Side-chain changes in a nanobody against a BTB domain-containing protein

The target is a BTB domain-containing protein from Diversisporales.

Target sequence, possibly a single domain of the protein: MSSRNNRYFSDSDDSLSDSSESNNSFDRAFTYFNSIPSTYAIRTLHDMGDQYYQDRRTAYAELQIEGLYDNSGKLQSFYVHREYLVSQSEYFNKIFNDVGSENSLIKISIPSPDTFEPLLEYLYTGNGDKWYDSLSVDNYTGAYENIVFFGLGKDVMNIWMDFYNSTVDSVNSNA

Starting nanobody, numbered sequentially along its chain: EVQLVESGGGLVQAGGSLRLSCVASGITYYLLYMAWYRQPPGNERDWVATIRFFSTDYADSVKGRFTVSRDNAKNTLYLQMNSLEPEDTATYYCWDRFDDIWGQGTLVTVSS

The predicted pose of the binder on its target:
Amino acid sequence: MSSRNNRYFSDSDDSLSDSSESNNSFDRAFTYFNSIPSTYAIRTLHDMGDQYYQDRRTAYAELQIEGLYDNSGKLQSFYVHREYLVSQSEYFNKIFNDVGSENSLIKISIPSPDTFEPLLEYLYTGNGDKWYDSLSVDNYTGAYENIVFFGLGKDVMNIWMDFYNSTVDSVNSNA
Amino acid sequence: EVQLVESGGGLVQAGGSLRLSCVASGITYYLLYMAWYRQPPGNERDWVATIRFFSTDYADSVKGRFTVSRDNAKNTLYLQMNSLEPEDTATYYCWDRFDDIWGQGTLVTVSS
């Protein structure tokens, strides 16, 4: 990490606009993934995800979520990789393409801060069972809103729907 | 495989009403995030309304006149169109975000 830029994004998807090069092995992998079918690229990313998840040394940016605080009362930091976010999220595709700089500090507001961390880990590891287990009758609506907000794919929504059908709707659909 | 088929279009006089249907065939519960779009003759496709699992949203030009709804038992999305105007003349399409598929469209013509 050579430098940090403070950029701030509001609840709206507006202009915050908006916003160097790295030679690490992760950046080279990102270039390769953009040239191949997205399903293969995402699976390859997930196979490596445990290695990179929250690894500050390789992270492209530091992400903070309004409303999500660490034990000291400061905004919790997530160390994130462009390739994991841009490839799986329309929202992050837009903001990281608009910002265009490494080592940024990015602050965002999202519909459900409480359900963010398990969802972020899923984007790295592809562990659907672990993410499914993070859902509850108290948080599933917020989790849905985050899926929509981030513009995530069918794989994430299908897991959410499995939870809804098995835990929420199974009580109400006595067919 | 999921398929979307719109129906209910036709010729109607200004001030009239129509109800469009979009029937989804395939695995149930694909009505999680869907939208209606319309394409006026010779123009680009415009967003009309979105239905999410917990909310709906409308283009300003149709707000108060159009209502989107769904019937999960029938795998059907509806667009109720009231107080139709000649400017509503278009081919109407339904779209499923998560399967990224479109229906074939149904033509609505509003005569003055």
């Amino acid at each position: 990490m050579s430098s940090r830029n403070n950029r701030y994004f509001s609840d709206s998807d507006d202009s915050l606009s908006d916003s160097s090069e790295s030679n690490n092995s992760f950046d080279r992998a990102f270039t390769y993934f953009n040239s191949i079918p997205s399903t293969y690229a995402i699976r390859t990313l997930h196979d490596m995800g445990d290695q990179y998840y929250q690894d500050r040394r390789t992270a492209y940016a530091e992400l903070q979520i309004e409303g999500l605080y660490d034990n000291s009362g400061k905004l919790q930091s997530f160390y994130v990789h462009r390739e994991y976010l841009v490839s799986q999220s329309e929202y992050f595709n837009k903001i990281f393409n608009d910002v265009g700089s490494e080592n940024s500090l990015i602050k965002i507001s999202i519909p459900s801060p409480d359900t963010f961390e398990p969802l972020l880990e899923y984007l790295y590891t592809g562990n659907g069972d672990k993410w499914y287990d993070s859902l509850s009758v108290d948080n599933y609506t917020g989790a849905y809103e985050n899926i929509v907000f981030f513009g995530l794919g069918k794989d994430v929504m299908n897991i959410w729907m499995d939870f809804y059908n098995s835990t929420v709707d199974s009580v109400n659909s006595n067919a | 495989e999921v398929q979307l088929v719109e129906s209910g279009g036709g010729l109607v006089q200004a001030g009239g009403s129509l109800r469009l249907s979009c029937v989804a065939s395939g695995i149930t519960y694909y009505l999680l995030y869907m939208a209606w779009y319309r394409q006026p003759p010779g123009n680009e496709r415009d967003w009309v309304a979105t239905i999410r699992f917990f909310s709906t949203d409308y283009a300003d030009s149709v707000k108060g006149r159009f209502t989107v709804s769904r019937d999960n038992a029938k795998n059907t999305l509806y667009l109720q169109m009231n107080s139709l105007e000649p400017e509503d003349t278009a081919t109407y399409y339904c779209w499923d975000r998560f399967d990224d598929i479109w229906g074939q469209g149904t033509l609505v013509t509003v005569s003055s």

All structures and binding effects described here are computed predictions, and none has been measured.

The first mutant carries F53P in the nanobody's CDR2, where F53 lies against target residues Y144, W160 and Y164 and hydrogen-bonds to Y144 through its backbone. It is predicted to bind far worse than the starting design. No reliable bound arrangement emerges, probably because proline both removes a broad aromatic surface and constrains the backbone. The starting design remains the template, the best design so far, from which each mutant is made.

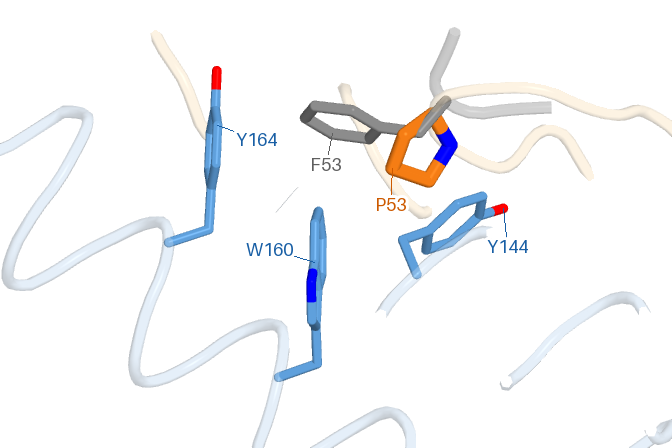
F53P is shown with the old side chain in gray, the new one in orange, and target residues Y144, W160 and Y164 in blue. The close-ups each come from a single predicted structure, whose polar contacts are dashed; the discussion ignores those that don't recur across predictions.

In CDR1, Y29T replaces a tyrosine that rests on the target's M161. Predicted binding is about the same, and the template is kept. The nanobody shifts, leaving threonine only grazing target K154 and N158. The tyrosine ring therefore seems to contribute little here.

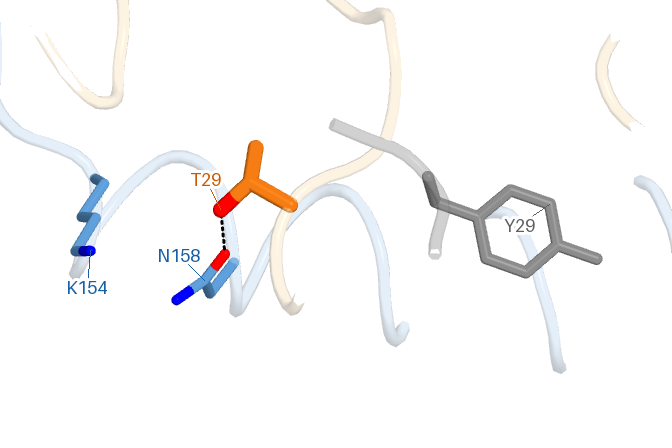
Y29T appears beside target K154 and N158, with the old binder superimposed on the new pose.

L32M and F98V come together. The binder's L32 touches target M157 and M161 and makes a backbone hydrogen bond to Y144, while F98, in CDR3, covers target G153, K154 and M157. This mutant is predicted to bind much worse, and it cannot be placed on the target with confidence. Valine may be too short to stand in for the ring, although the effects of the two changes cannot be separated.

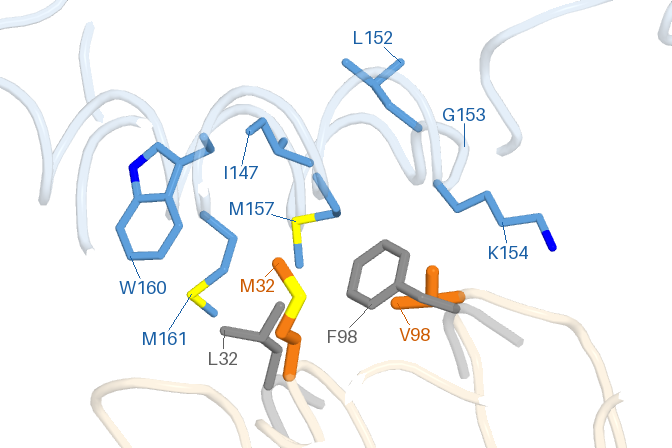
L32M and F98V are drawn with target I147, L152, G153, K154, M157, W160 and M161.

D99I alters the CDR3 aspartate that forms a salt bridge with the target's K154. The prediction is for worse binding, with no dependable pose. Isoleucine cannot pair with lysine's positive charge, so the missing salt bridge is a likely cause.

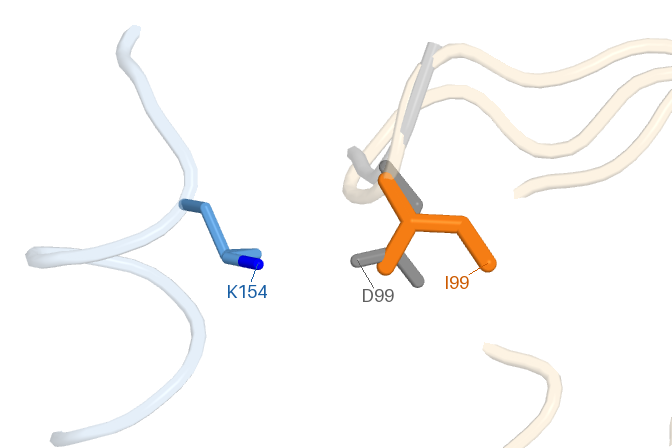
D99I is shown near target K154, with the mutant laid onto the earlier design's pose.

R52G removes a CDR2 side chain that lies along target Y144 and V148. The mutant is predicted to bind better and becomes the template. Glycine retains only a faint contact with Y144, so its contacts do not explain the gain. Arginine may have been costly to immobilize and partly bury on this nonpolar patch, or glycine may let the loop settle more comfortably.

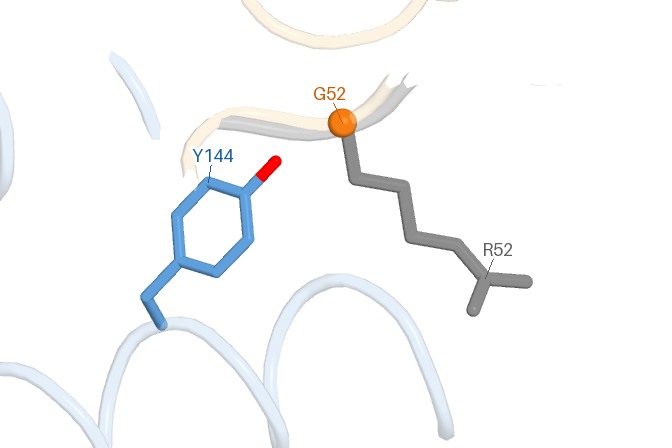
R52G appears with target Y144, the old binder overlaid on the new pose.

L32V shortens the CDR1 leucine that meets target M157 and M161 and hydrogen-bonds through its backbone to Y144. Better binding is predicted, and the change joins R52G in the template. Valine keeps the same partners and the hydrogen bond while the nanobody shifts. A compact side chain may allow a closer fit against the methionines, though the contacts alone do not show why it is preferred.

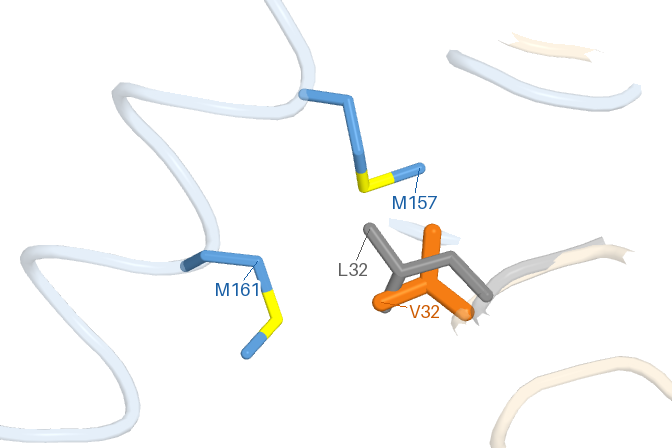
L32V is drawn against target M157 and M161.

F54Q replaces a CDR2 phenylalanine nestled among the target's Y140, T141, Y144 and W160. The result is predicted to bind far worse than the template, and its position on the target is uncertain. A flexible, polar amide is probably a poor substitute for a flat hydrophobic ring in these largely aromatic surroundings.

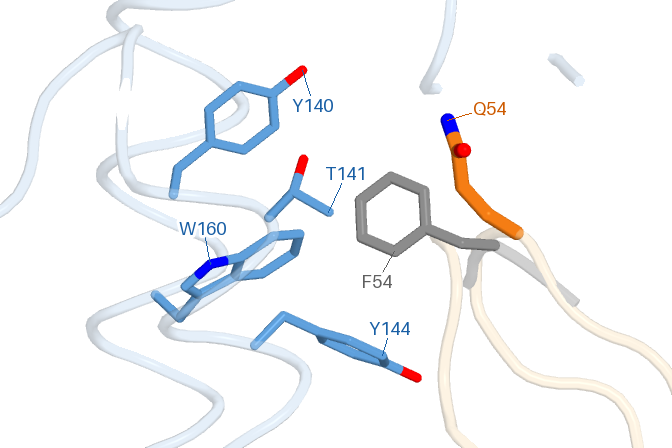
F54Q is shown among target Y140, T141, Y144 and W160, with the mutant placed in the earlier design's pose.

F54Y adds a hydroxyl to that same ring, amid target Y140, T141, Y144 and W160. This mutant, too, is predicted to bind much worse, and no convincing complex results. Aromatic character is apparently not enough. The hydroxyl may lack room, or it may give up water without finding a hydrogen-bond partner. A poor tolerance for polar groups would account for both glutamine and tyrosine.

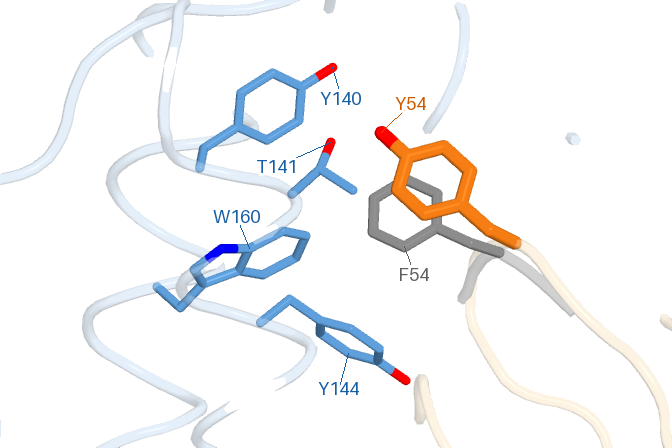
F54Y is shown among target Y140, T141, Y144 and W160, with the mutant superimposed on the earlier design's pose.

The next mutant combines Y30N and F98L. In the template, Y30 of CDR1 contacts target M161 and N165, and F98 contacts target I147, G153, K154 and M157. Predicted binding is worse. Asparagine only brushes M161, and leucine keeps K154 and M157 but loses I147 and G153. Both smaller side chains reach less of the target, and either could account for the decline.

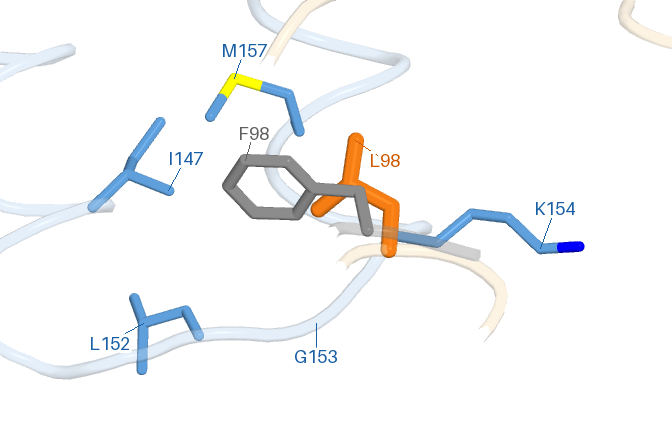
F98L is drawn with target I147, L152, G153, K154 and M157.

F98P changes only the CDR3 ring that spans target I147, G153, K154 and M157. The mutant is predicted to bind far worse. Proline still touches K154 and M157 and forms a backbone-to-backbone hydrogen bond with K154, and the binder's D99 gains packing against that lysine. These additions apparently cannot offset the loss of the ring or the constraint on the loop, a reminder that a new hydrogen bond need not mean a better interface.

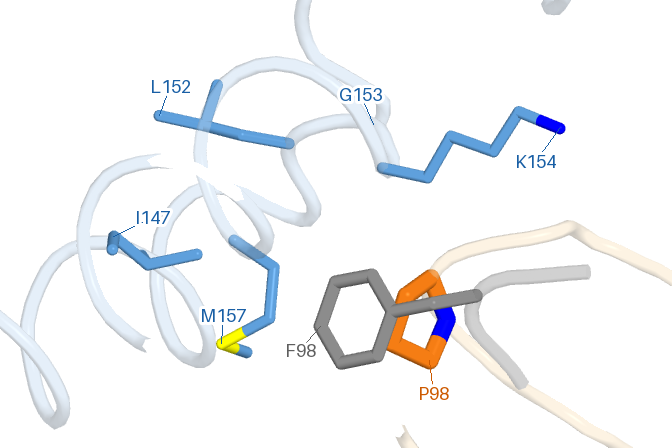
F98P appears beside target I147, L152, G153, K154 and M157.

Y30Q and F54Q put glutamine in place of the tyrosine on target M161 and N165 and the phenylalanine on target Y140, T141, Y144 and W160. Much worse binding is predicted, without a trustworthy pose. F54Q alone has a similar outcome and is probably sufficient, so this mutant says little about position 30.

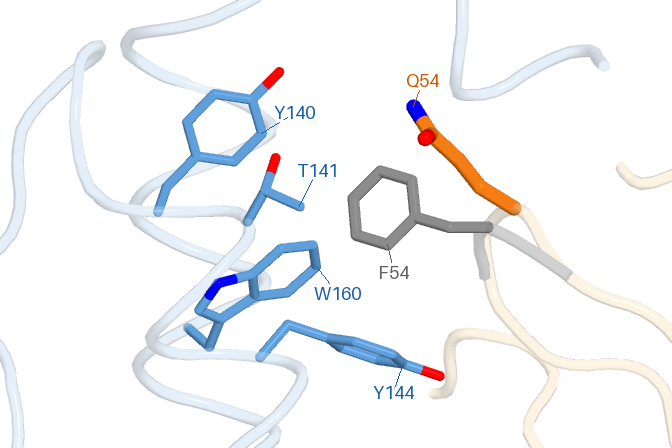
F54Q is drawn with target Y140, T141, Y144 and W160, the mutant set onto the earlier design's pose.

Y33K exchanges the CDR1 tyrosine that leans on the target's V148 for lysine. This nanobody is predicted to bind far worse and has no well-defined placement. The likely difficulty is that a ring suited to valine's hydrocarbon surface gives way to a flexible chain whose charge valine cannot stabilize.

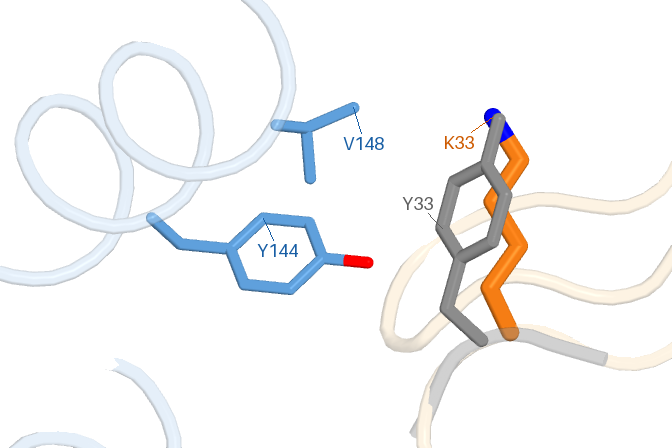
Y33K is shown next to target Y144 and V148.

F53L is paired with D99V. The template's F53 touches target Y144, W160, M161 and Y164 and has a backbone hydrogen bond to Y144, while D99 forms the salt bridge to target K154. The double mutant is predicted to bind much worse. Leucine preserves the hydrogen bond and the packing on Y144 and W160, but no longer reaches M161 or Y164. Valine finds no lasting partner, and the binder's Y29 loses its packing on target N158. Reduced hydrophobic coverage and the lost charge pair may both contribute.

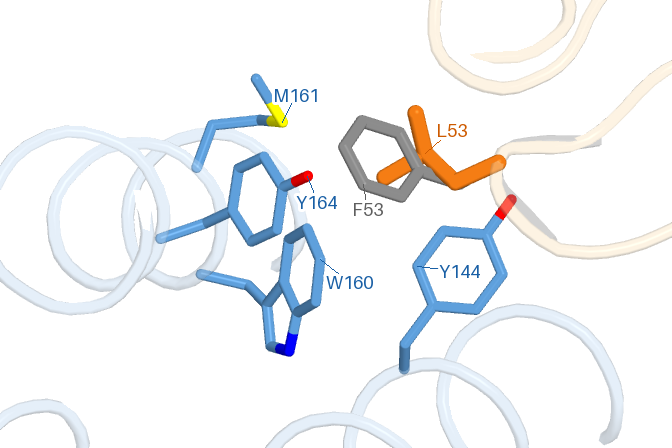
F53L appears with target Y144, W160, M161 and Y164.

S55E and D99E place glutamate in CDR2 and CDR3. The binder's S55 has no stable contact with the target, whereas D99 pairs with target K154. The mutant is predicted to bind better, and both changes pass into the template. E55 lies against target Y144 and hydrogen-bonds to it, and E99 maintains the salt bridge. The nanobody also moves, so that its Y29 no longer packs against M161 and its V32 gives up the backbone hydrogen bond to Y144. A carboxylate is a good acceptor for a tyrosine hydroxyl, which makes E55 a plausible source of the gain, but neither change is tested alone.

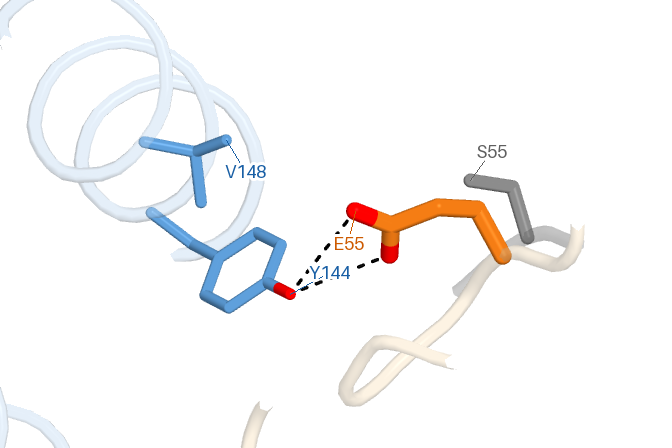
S55E is drawn beside target Y144 and V148.

Y29I and Y33V replace two CDR1 tyrosines, the first now just skimming target N158 and the second resting on target V148. The prediction is for far worse binding. In a shifted pose, isoleucine likewise skims N158, while valine loses V148 and makes only slight contact with target Y144. Given the neutral Y29T and the damaging Y33K, loss of the ring at position 33 is the more likely cause.

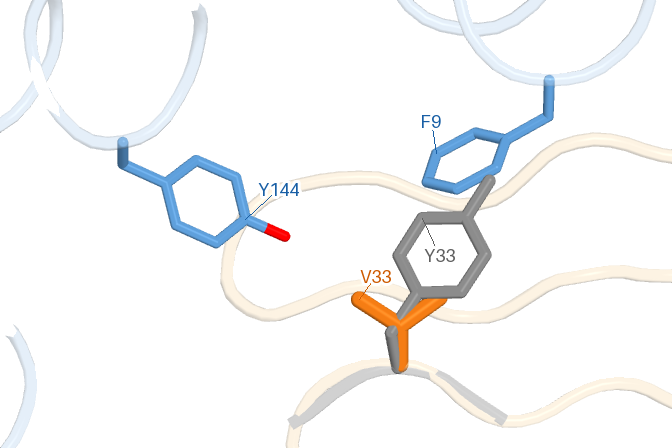
Y33V is shown with target F9 and Y144, the old binder laid onto the new pose.

V32F and F98H enlarge the valine on target M157 and M161 and replace the phenylalanine on target G153, K154 and M157. Together they give a nanobody predicted to bind much worse. The pose moves, with F32 touching only M161, and H98 meeting K154 and hydrogen-bonding to target N158. Neither retains M157, and the salt bridge from the binder's R97 to target E90 disappears. Extra bulk at position 32, a more polar ring at 98, or both may displace the loops.

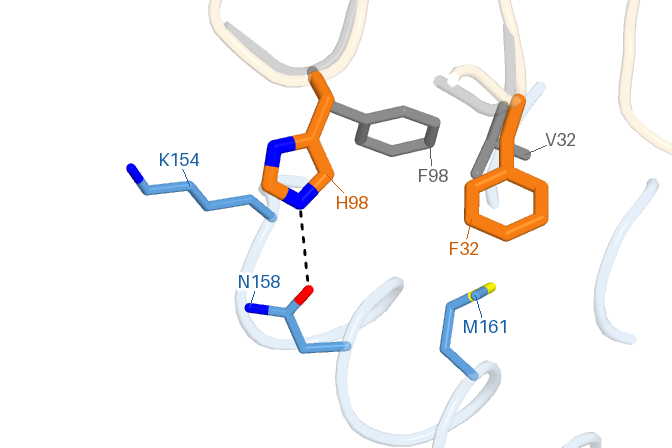
F98H and V32F appear with target K154, N158 and M161, the old binder superimposed on the new pose.

The best design overall carries R52G, L32V, S55E and D99E. It is predicted to bind far better than the starting nanobody, and its interface is modelled with confidence.

Final sequence: EVQLVESGGGLVQAGGSLRLSCVASGITYYLVYMAWYRQPPGNERDWVATIGFFETDYADSVKGRFTVSRDNAKNTLYLQMNSLEPEDTATYYCWDRFEDIWGQGTLVTVSS

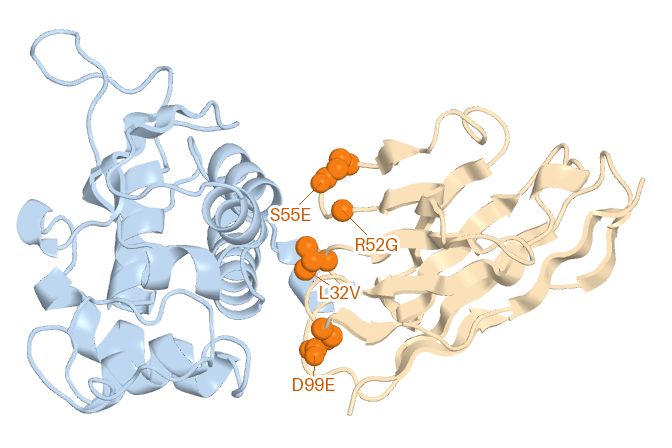
The whole final complex is shown with the target in pale blue, the binder in pale orange, and the side chains that differ from the start as orange spheres.

The predictions favor a binder that lays aromatic rings on this target's largely hydrophobic, helical surface. Phenylalanine is preferred at binder position 53, against target Y144, W160, M161 and Y164; at 54, among target Y140, T141, Y144 and W160; and at 98, over target G153, K154 and M157. Tyrosine at 33 covers target V148. Beside these rings, smaller residues are favored, with glycine at 52 and valine at 32, the latter on target M157 and M161. The binder's Y30 also meets M161, though its separate value is untested, and position 29 appears more tolerant.

Around this core, the favored design has an acidic side chain at 99 for target K154 and a glutamate at 55 for target Y144, and it retains arginine at 97 opposite target E90. The predictions argue against proline at 53 or 98, polar groups at 54 even on an intact ring, lysine at 33, and a hydrophobic residue in place of the acid at 99. Shrinking the rings at 33, 53 or 98 to aliphatic side chains and adding bulk at 32 also look unfavorable, although that evidence comes from paired changes.